# Fitting a nanobody to the loops of an acylphosphatase

A phenylalanine sits on a glycine-rich loop of the acylphosphatase from Leuconostoc, offering its ring to a binder. Nearby lie a second loop and a helix with aromatic side chains of its own. Here a 119-residue nanobody is changed against this site, each round starting from the current lead. All structures and binding effects described are computed, not measured.

Target sequence: MKSYQVNVFGIVQGVGFRWFAQQTARTYHIVGWVKNESNGSVLMHIQGKETDIIDFIATIQQGTGFSRVDKIIKEVIIPFDANSFAIR

Starting nanobody: QVKLEESGGGLVQAGRSLRLSCAASEHISNLFAVGWFRQAPGKERESVAVIVIVDGSISYADSVKGRFTISRDNAKKTLYLQMNSLKPEDTAVYYCAAASRRSLRRASWGQGTQVTVSS

This is the structural model for those sequences.
Amino acid sequence: MKSYQVNVFGIVQGVGFRWFAQQTARTYHIVGWVKNESNGSVLMHIQGKETDIIDFIATIQQGTGFSRVDKIIKEVIIPFDANSFAIR
Amino acid sequence: QVKLEESGGGLVQAGRSLRLSCAASEHISNLFAVGWFRQAPGKERESVAVIVIVDGSISYADSVKGRFTISRDNAKKTLYLQMNSLKPEDTAVYYCAAASRRSLRRASWGQGTQVTVSS
Repeated sequence: MKSYQVNVFGIVQGVGFRWFAQQTARTYHIVGWVKNESNGSVLMHIQGKETDIIDFIATIQQGTGFSRVDKIIKEVIIPFDANSFAIR
Repeated sequence: QVKLEESGGGLVQAGRSLRLSCAASEHISNLFAVGWFRQAPGKERESVAVIVIVDGSISYADSVKGRFTISRDNAKKTLYLQMNSLKPEDTAVYYCAAASRRSLRRASWGQGTQVTVSS
């Protein structure tokens, strides 16, 4: 189990990206949350198996047909309690 | 893949209005998201207005808020963009786009319709 803060930059707000992240989290058994930031980025806290997190991040990097992911910053954080992946 | 066909573009004077239509090959309610994007010469394609169907949210680019309205008619399988108070800066090729629930990584795009706003 690993826990990360992930910040995604690009054309990622207003294009369904948080919903995309939530579905991707369901696919890879990731818990946590996702929200839009005032600077135009998308911020997440994610927790899961390291192999699942690798796949989650790779999928997020590819984005959707409406989005463009320019940069992802991933930082280790302290584990947290969650049983789902919420859109905030 | 959903097929999309835009119409309603043209030359219009600044301050006037134009309505774009996009005919889709399936009901809008069956999609993940639909929207209008535009590309001006020498610029990257930008999002103008997007409806995320699965949660009902609508987003507009800051440059068009209060002037443009996205809407849909599910029975007619049609997406609309009402463009009021047009400015020369709105000159671009406008694209209708859709993402299906089965293929989120791919968007279907129309061929585009030119909107030219003269001062």

Residues are numbered sequentially along each chain, with no antibody numbering scheme.

At the start, the binder's Ala33, Phe37, Val50, Ala97 and Ala107 surround target Phe66. Binder Phe32, Val54 and Leu104 meet target Trp19, while binder Val52 and Ser59 rest on target Gly16 and Gly14, respectively. The backbone of CDR3, the third binding loop, hydrogen-bonds to target Gly65, and binder Glu44 forms a salt bridge with target Arg68.

## CDR2 and its neighbours

Round 1. Is Gly35Met + Val52Leu a gain, a loss or neutral for binding?

Prediction: A large loss. In the lead, CDR1's Gly35 grazes target Phe66 and CDR2's Val52 lies against target Gly16. With both enlarged, the nanobody cannot be placed reliably on the target. Crowding is plausible, but either change could be responsible.

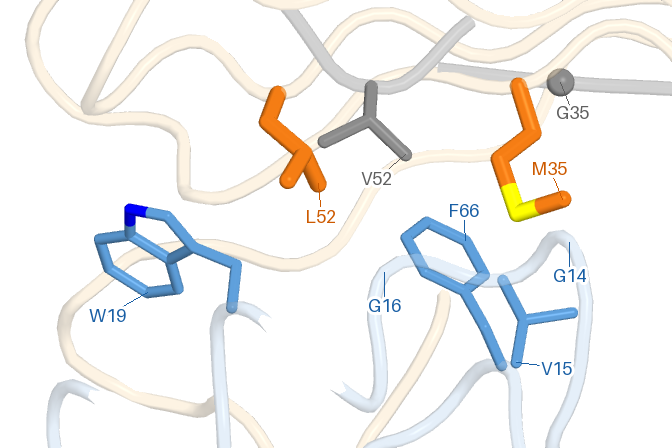
Gly35Met + Val52Leu near target Gly16, Trp19 and Phe66, with old side chains in gray, new ones in orange and target residues in blue. Each close-up shows one of several predicted models, with close polar atoms joined by dashes; the text goes by what most predictions agree on, which may be fewer bonds.

Round 2. Is Ser59Val + Arg105Phe harmful or helpful?

Prediction: Neither, apparently. Binder Val59 touches target Gly14 as serine does. In CDR3, Phe105 trades arginine's hydrogen bond to target Gln62 for contact with target Phe20 and Thr64, while neighbouring Leu104 loses its backbone bond to target Gly65. Gains and losses may cancel, and neither change is kept.

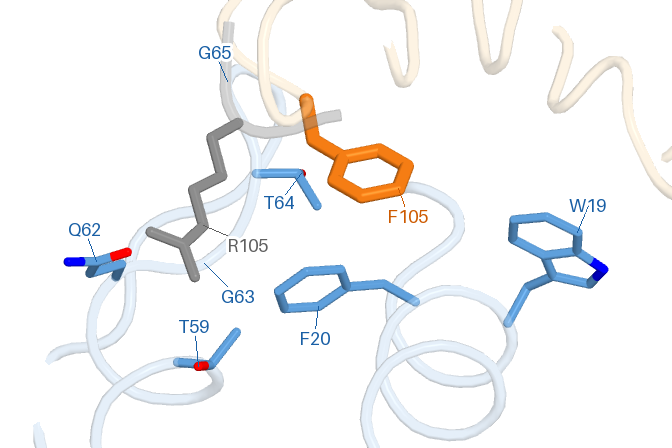
Arg105Phe beside target Phe20, Gln62 and Thr64.

Round 3. Does Val50Tyr + Val54Ile improve recognition of the target?

Prediction: No, recognition worsens sharply. These CDR2 valines contact target Phe66 and Trp19, respectively, and the variant has no dependable bound structure. Tyrosine may be too bulky beside Phe66, though its effect is not isolated. The starting design remains the lead.

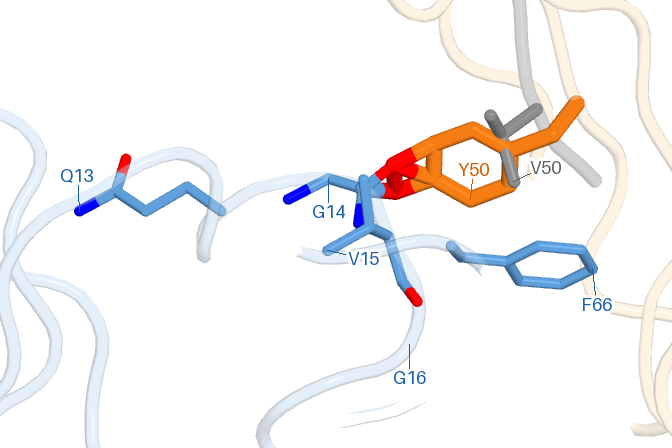
Val50Tyr near target Val15 and Phe66.

## CDR3 along the target's Gly65 loop

Round 4. Is binding lower or higher after Arg106Ala?

Prediction: Neither; essentially the same. Binder position 106 only brushes target Gly65 with either residue, so the long, charged side chain seems to contribute little. The lead is unchanged.

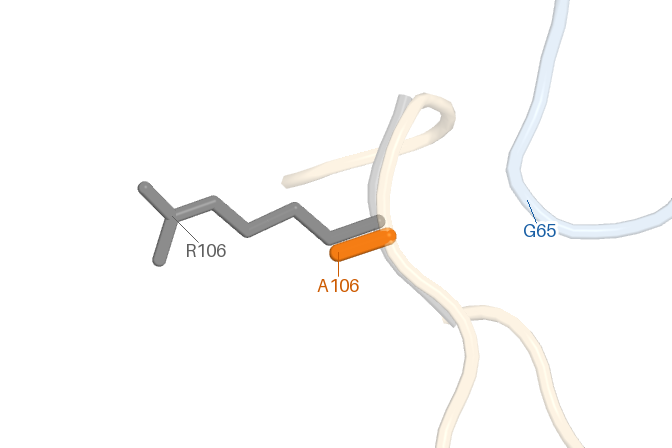
Arg106Ala next to target Gly65.

Round 5. Is binding gained or reduced with Ala99Leu + Arg106Ala?

Prediction: Gained, and both changes enter the lead. Binder Ala99 hardly reaches target Phe66, whereas leucine lies against both Gly65 and Phe66. Binder Leu104 also picks up target Thr64, although binder Phe32 and Val52 let go of target Gly16. Since Arg106Ala alone is neutral, leucine's longer nonpolar reach is the likely source of the gain.

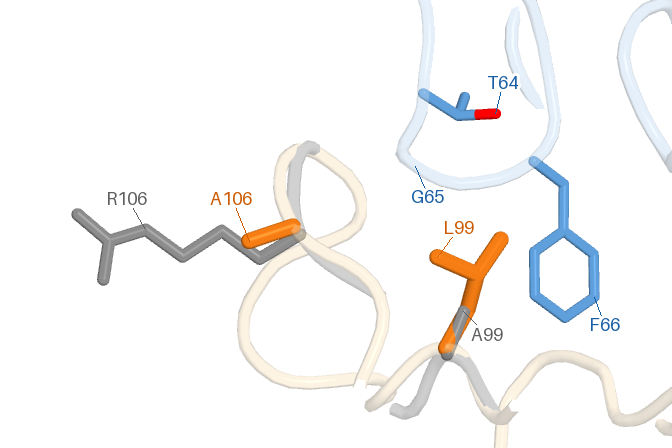
Ala99Leu + Arg106Ala along target Thr64, Gly65 and Phe66.

Round 6. Could Leu99Tyr + Leu104Arg boost binding?

Prediction: No, it likely reduces binding severely. In the current lead, Leu99 covers target Gly65 and Phe66, and Leu104 meets target Phe20 and Thr64. The variant yields no trustworthy arrangement and is dropped. A bulky ring, a charge on a largely nonpolar patch, or both may be at fault.

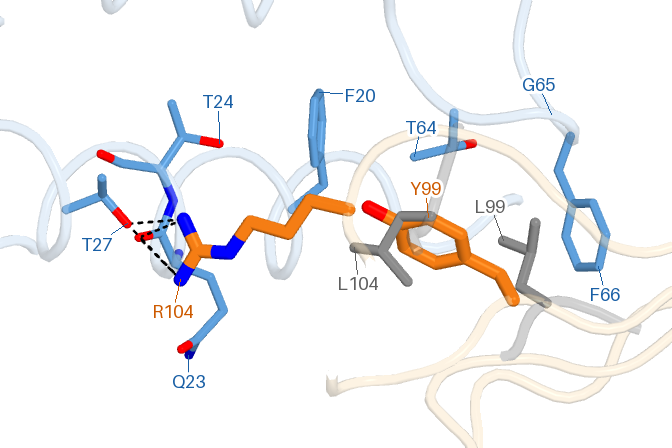
Leu99Tyr + Leu104Arg near target Phe20, Thr64 and Phe66.

Round 7. Does Ser103Asn + Leu104Pro count as a gain, a loss or neutral?

Prediction: A gain, and both are carried forward. Binder position 103 makes no lasting contact either way. Pro104 gives up target Thr64 but keeps Phe20 and the backbone bond to Gly65, and binder Phe32 and Arg105 now reach Phe20 too. Proline restricts the backbone and may steady CDR3, but the pair shares the credit.

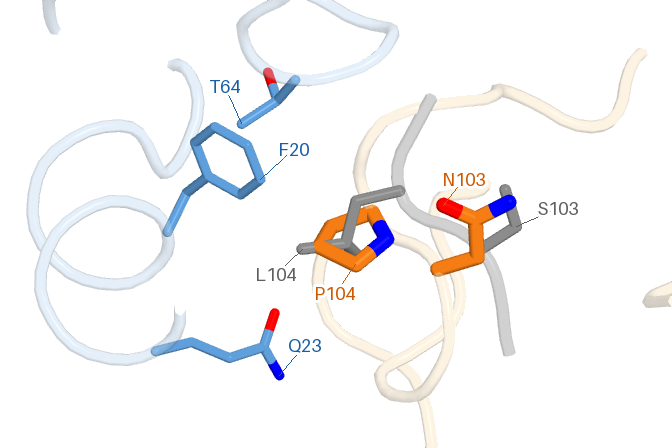
Ser103Asn + Leu104Pro near target Phe20, Gln23 and Thr64.

Round 8. Does Gly35Thr + Arg105Tyr help or harm?

Prediction: It harms, apparently by a wide margin, so the lead stands. Binder Thr35 presses on target Phe66, which glycine only skims, while binder Val50 loses that ring. Tyr105 retains arginine's packing against target Phe20 and Gln62 but lacks its hydrogen bond to Gln62, and binder Pro104 leaves Phe20. Either disturbance could matter.

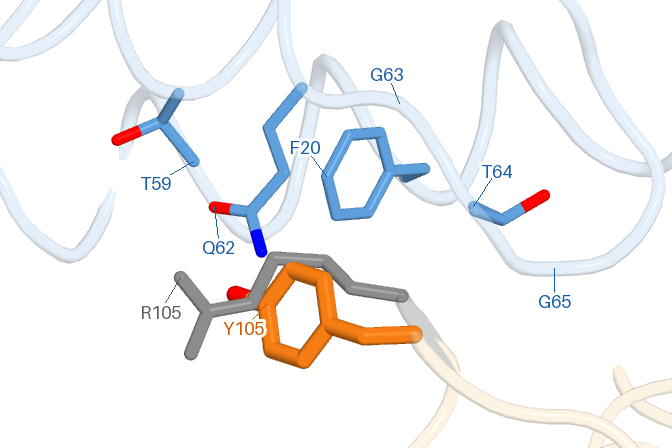
Arg105Tyr beside target Phe20 and Gln62.

Round 9. Does Leu99Val give better recognition of the target?

Prediction: No, recognition worsens. Valine still touches target Gly65 and Phe66, but binder Arg105 loses its backbone bond to Gly65. A shorter side chain that branches near the backbone may shift how CDR3 sits. Leucine stays.

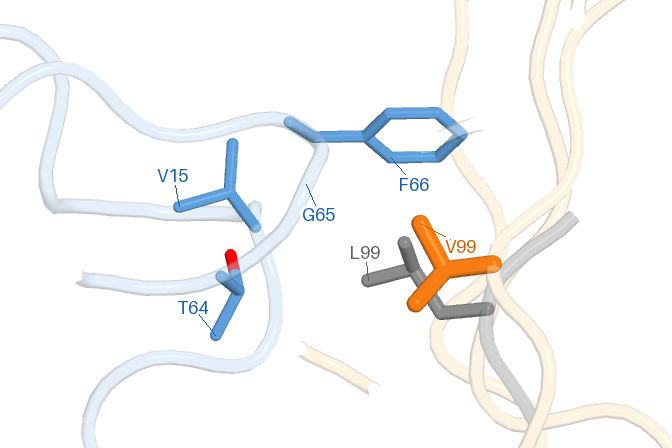
Leu99Val against target Thr64, Gly65 and Phe66.

## The target's Gly16 loop and Phe66 ring

Round 10. Is binding lower or higher after Val52Ser?

Prediction: Lower. In the current lead, Val52 rests on target Val15 and Gly16, while serine holds no consistent contact. Glycine leaves the target's backbone open to close packing, which a small polar side chain seems unable to supply. Valine stays.

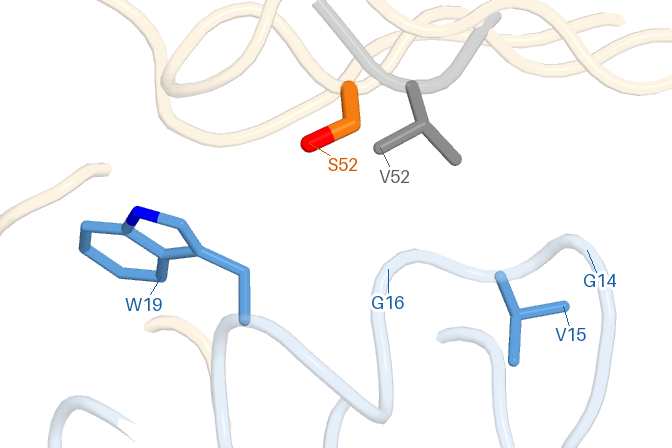
Val52Ser facing target Gly14, Val15 and Gly16.

Round 11. Is binding gained or reduced with Ala97Ser?

Prediction: Neither; it is about level. At the base of CDR3, both residues contact target Phe66. The added hydroxyl appears to fit without offering anything, and the lead keeps alanine.

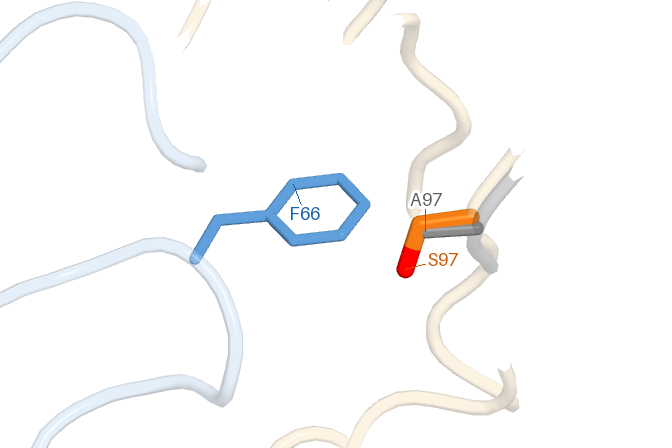
Ala97Ser beside target Phe66.

Round 12. Could Ala107Leu strengthen the binder's hold?

Prediction: No, it likely weakens it. Like alanine, leucine at this CDR3 position meets target Gly65 and Phe66, but the backbone bond from binder Arg105 to Gly65 disappears. The extra bulk may nudge the two backbones apart, and the change is not kept.

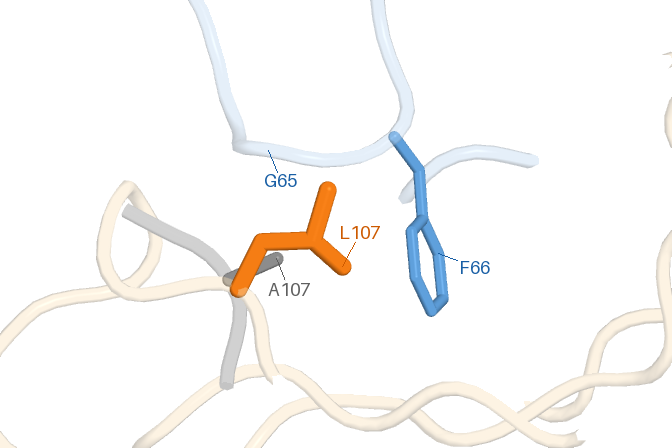
Ala107Leu next to target Gly65 and Phe66.

## Around the target's Gln62 and Trp19

Round 13. Is Arg105Ser a gain, a loss or neutral?

Prediction: A gain, giving a new lead. Serine gives up arginine's contact with target Phe20 and hydrogen bond to Gln62, yet still touches Gln62 and keeps the backbone bond to Gly65. It adds a hydrogen bond to the backbone of target Gly63. A short polar side chain may suit this close approach, with less flexibility to lose on binding.

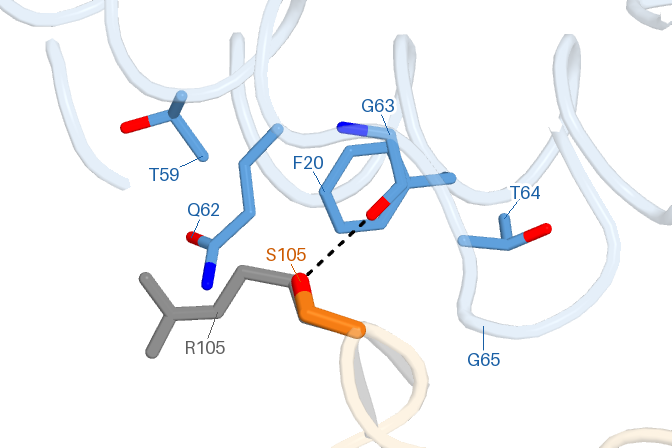
Arg105Ser along target Gln62, Gly63 and Gly65.

Round 14. Is Phe32Val harmful or helpful?

Prediction: Helpful, apparently, and it joins the lead. CDR1's Phe32 spans target Gly16, Trp19 and Phe20, whereas valine touches only Trp19. Meanwhile binder Asp55 exchanges contact with Trp19 for a salt bridge to target Arg18, binder Val52 reaches target Gly14, and binder Leu99 reaches target Thr64. Removing the ring may let the surrounding interface settle closer.

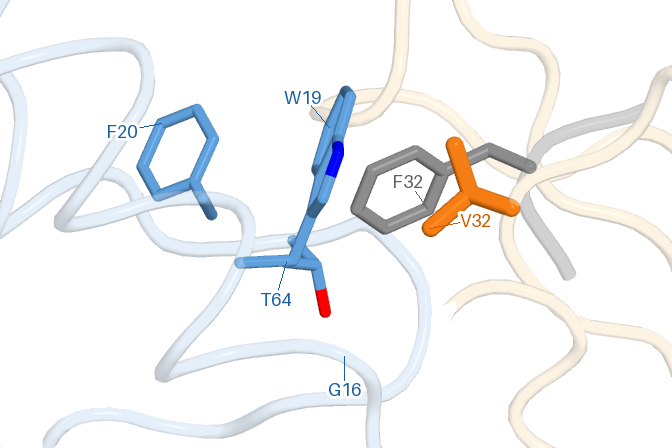
Phe32Val near target Gly16, Trp19 and Phe20.

## Across both target loops

Round 15. Does Val52Ala + Leu99Phe improve recognition?

Prediction: No, recognition is far worse. Binder Val52 covers target Gly14, Val15 and Gly16, but alanine merely skims the glycines. Phe99 keeps leucine's partners, target Thr64 through Phe66, while binder Ser105 loses its backbone bond to Gly65. One spot may be underfilled and the other overfilled. Neither change is kept.

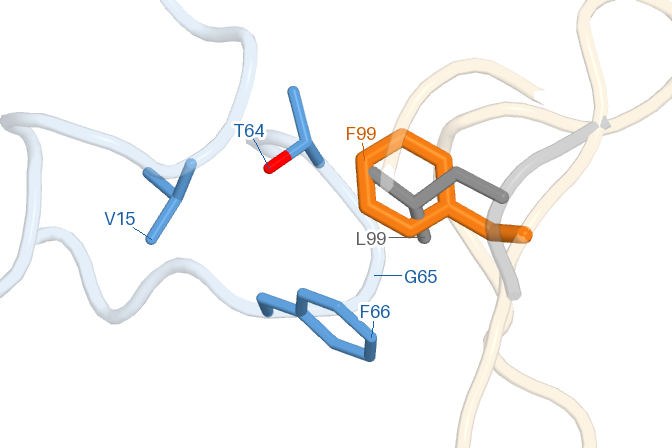
Leu99Phe against target Thr64, Gly65 and Phe66.

Round 16. Is binding lower or higher after Ser105Leu + Ala106Lys?

Prediction: Lower, so the lead holds. Binder Leu105 gains contact with target Phe20 but cannot make serine's side-chain bond to target Gly63. Lys106, like alanine, scarcely meets target Gly65. The missing hydrogen bond is a plausible cause, though lysine is not tested alone.

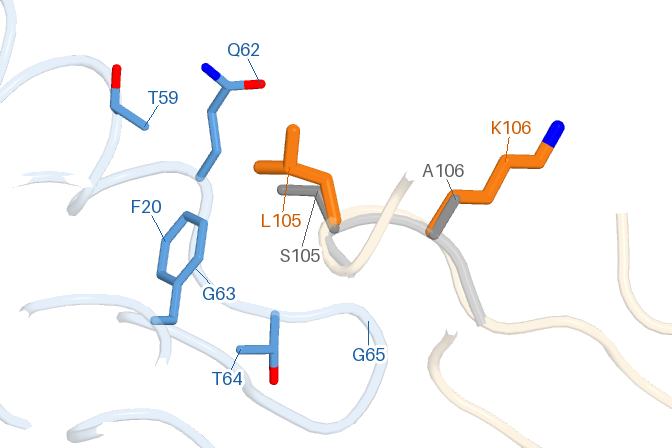
Ser105Leu + Ala106Lys near target Phe20, Gly63 and Gly65.

Round 17. Is binding gained or reduced with Val52Ile + Pro104Met?

Prediction: Greatly reduced, and both are dropped. Binder Ile52 keeps target Gly16 but swaps Gly14 and Val15 for Trp19. Met104 preserves proline's contacts with target Trp19, Phe20 and Gly65. Elsewhere, binder Glu44, Val50 and Ser59 gain contacts, but Asp55 loses its salt bridge and Ser105 its bond to target Gly63. This suggests a shifted, less favorable fit that either change could cause.

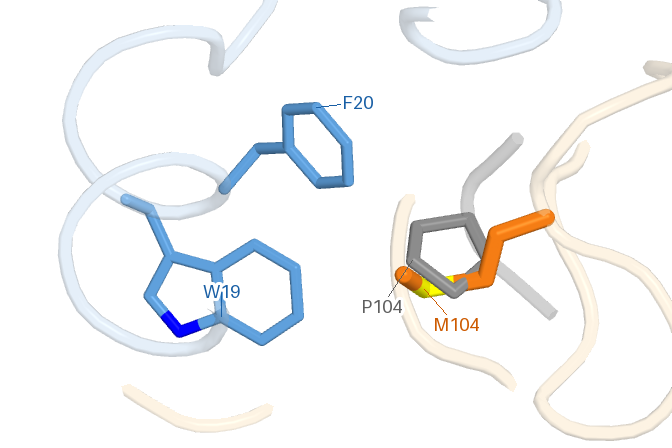
Pro104Met beside target Trp19 and Phe20.

Round 18. Could Val52Asn boost binding?

Prediction: No, it likely cuts binding steeply. Valine's contact with target Gly14 through Gly16 dwindles to a faint touch on Gly16. As with serine, a polar group seems a poor substitute for compact nonpolar packing, and valine stays.

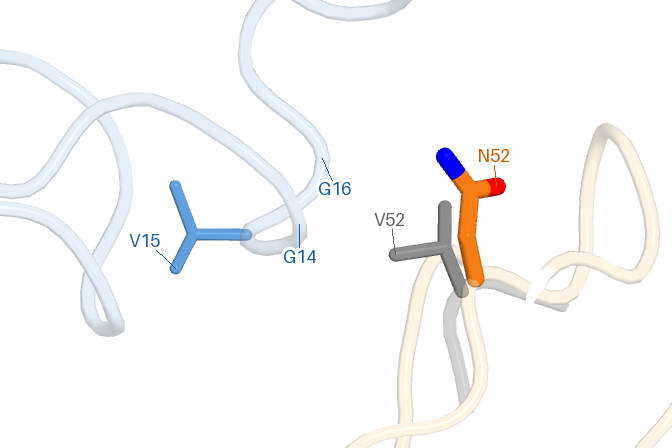
Val52Asn facing target Gly14, Val15 and Gly16.

## The whole interface

The best design carries Phe32Val + Ala99Leu + Ser103Asn + Leu104Pro + Arg105Ser + Arg106Ala. It is predicted to bind far better than the start, with a confidently modelled interface.

Final nanobody: QVKLEESGGGLVQAGRSLRLSCAASEHISNLVAVGWFRQAPGKERESVAVIVIVDGSISYADSVKGRFTISRDNAKKTLYLQMNSLKPEDTAVYYCAALSRRNPSAASWGQGTQVTVSS

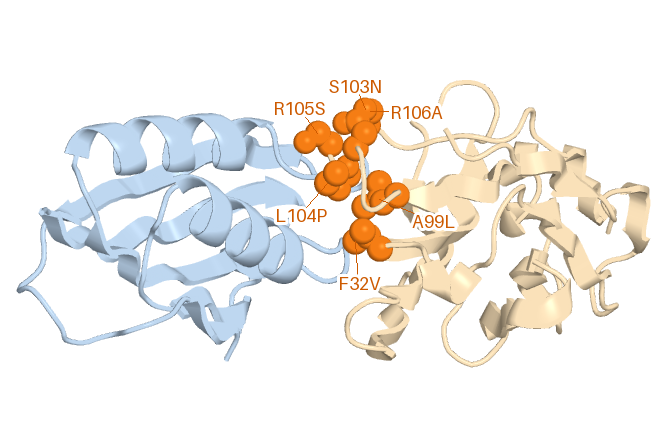
The final complex, with the target in pale blue, the binder in pale orange and side chains that differ from the start as orange spheres.

Around target Phe66, the predictions favor a snug, mostly nonpolar cradle of binder Ala33, Phe37, Val50, Ala97, Leu99 and Ala107. Leucine fares best at 99, alanine beats leucine at 107, and 97 tolerates serine. Along the same target loop, they favor backbone bonds from binder Pro104 and Ser105 to Gly65, with serine's hydroxyl reaching Gly63.

On the target's Gly14 to Gly16 loop, the preferred partner is valine at binder position 52. At the helix, binder Val32, Val54 and Pro104 offer compact nonpolar surfaces to target Trp19, with the proline also meeting Phe20, and binder Asp55 supplies a negative charge for target Arg18.

The predictions argue against polar residues at binder position 52 and changes that cost position 105 its backbone bond. Larger residues at 35 and 50, aromatic rings at 99 and long replacements for Pro104 also look risky, though each appears only in paired changes. Overall, they favor modestly sized side chains that let the binder lie close to the target's backbone.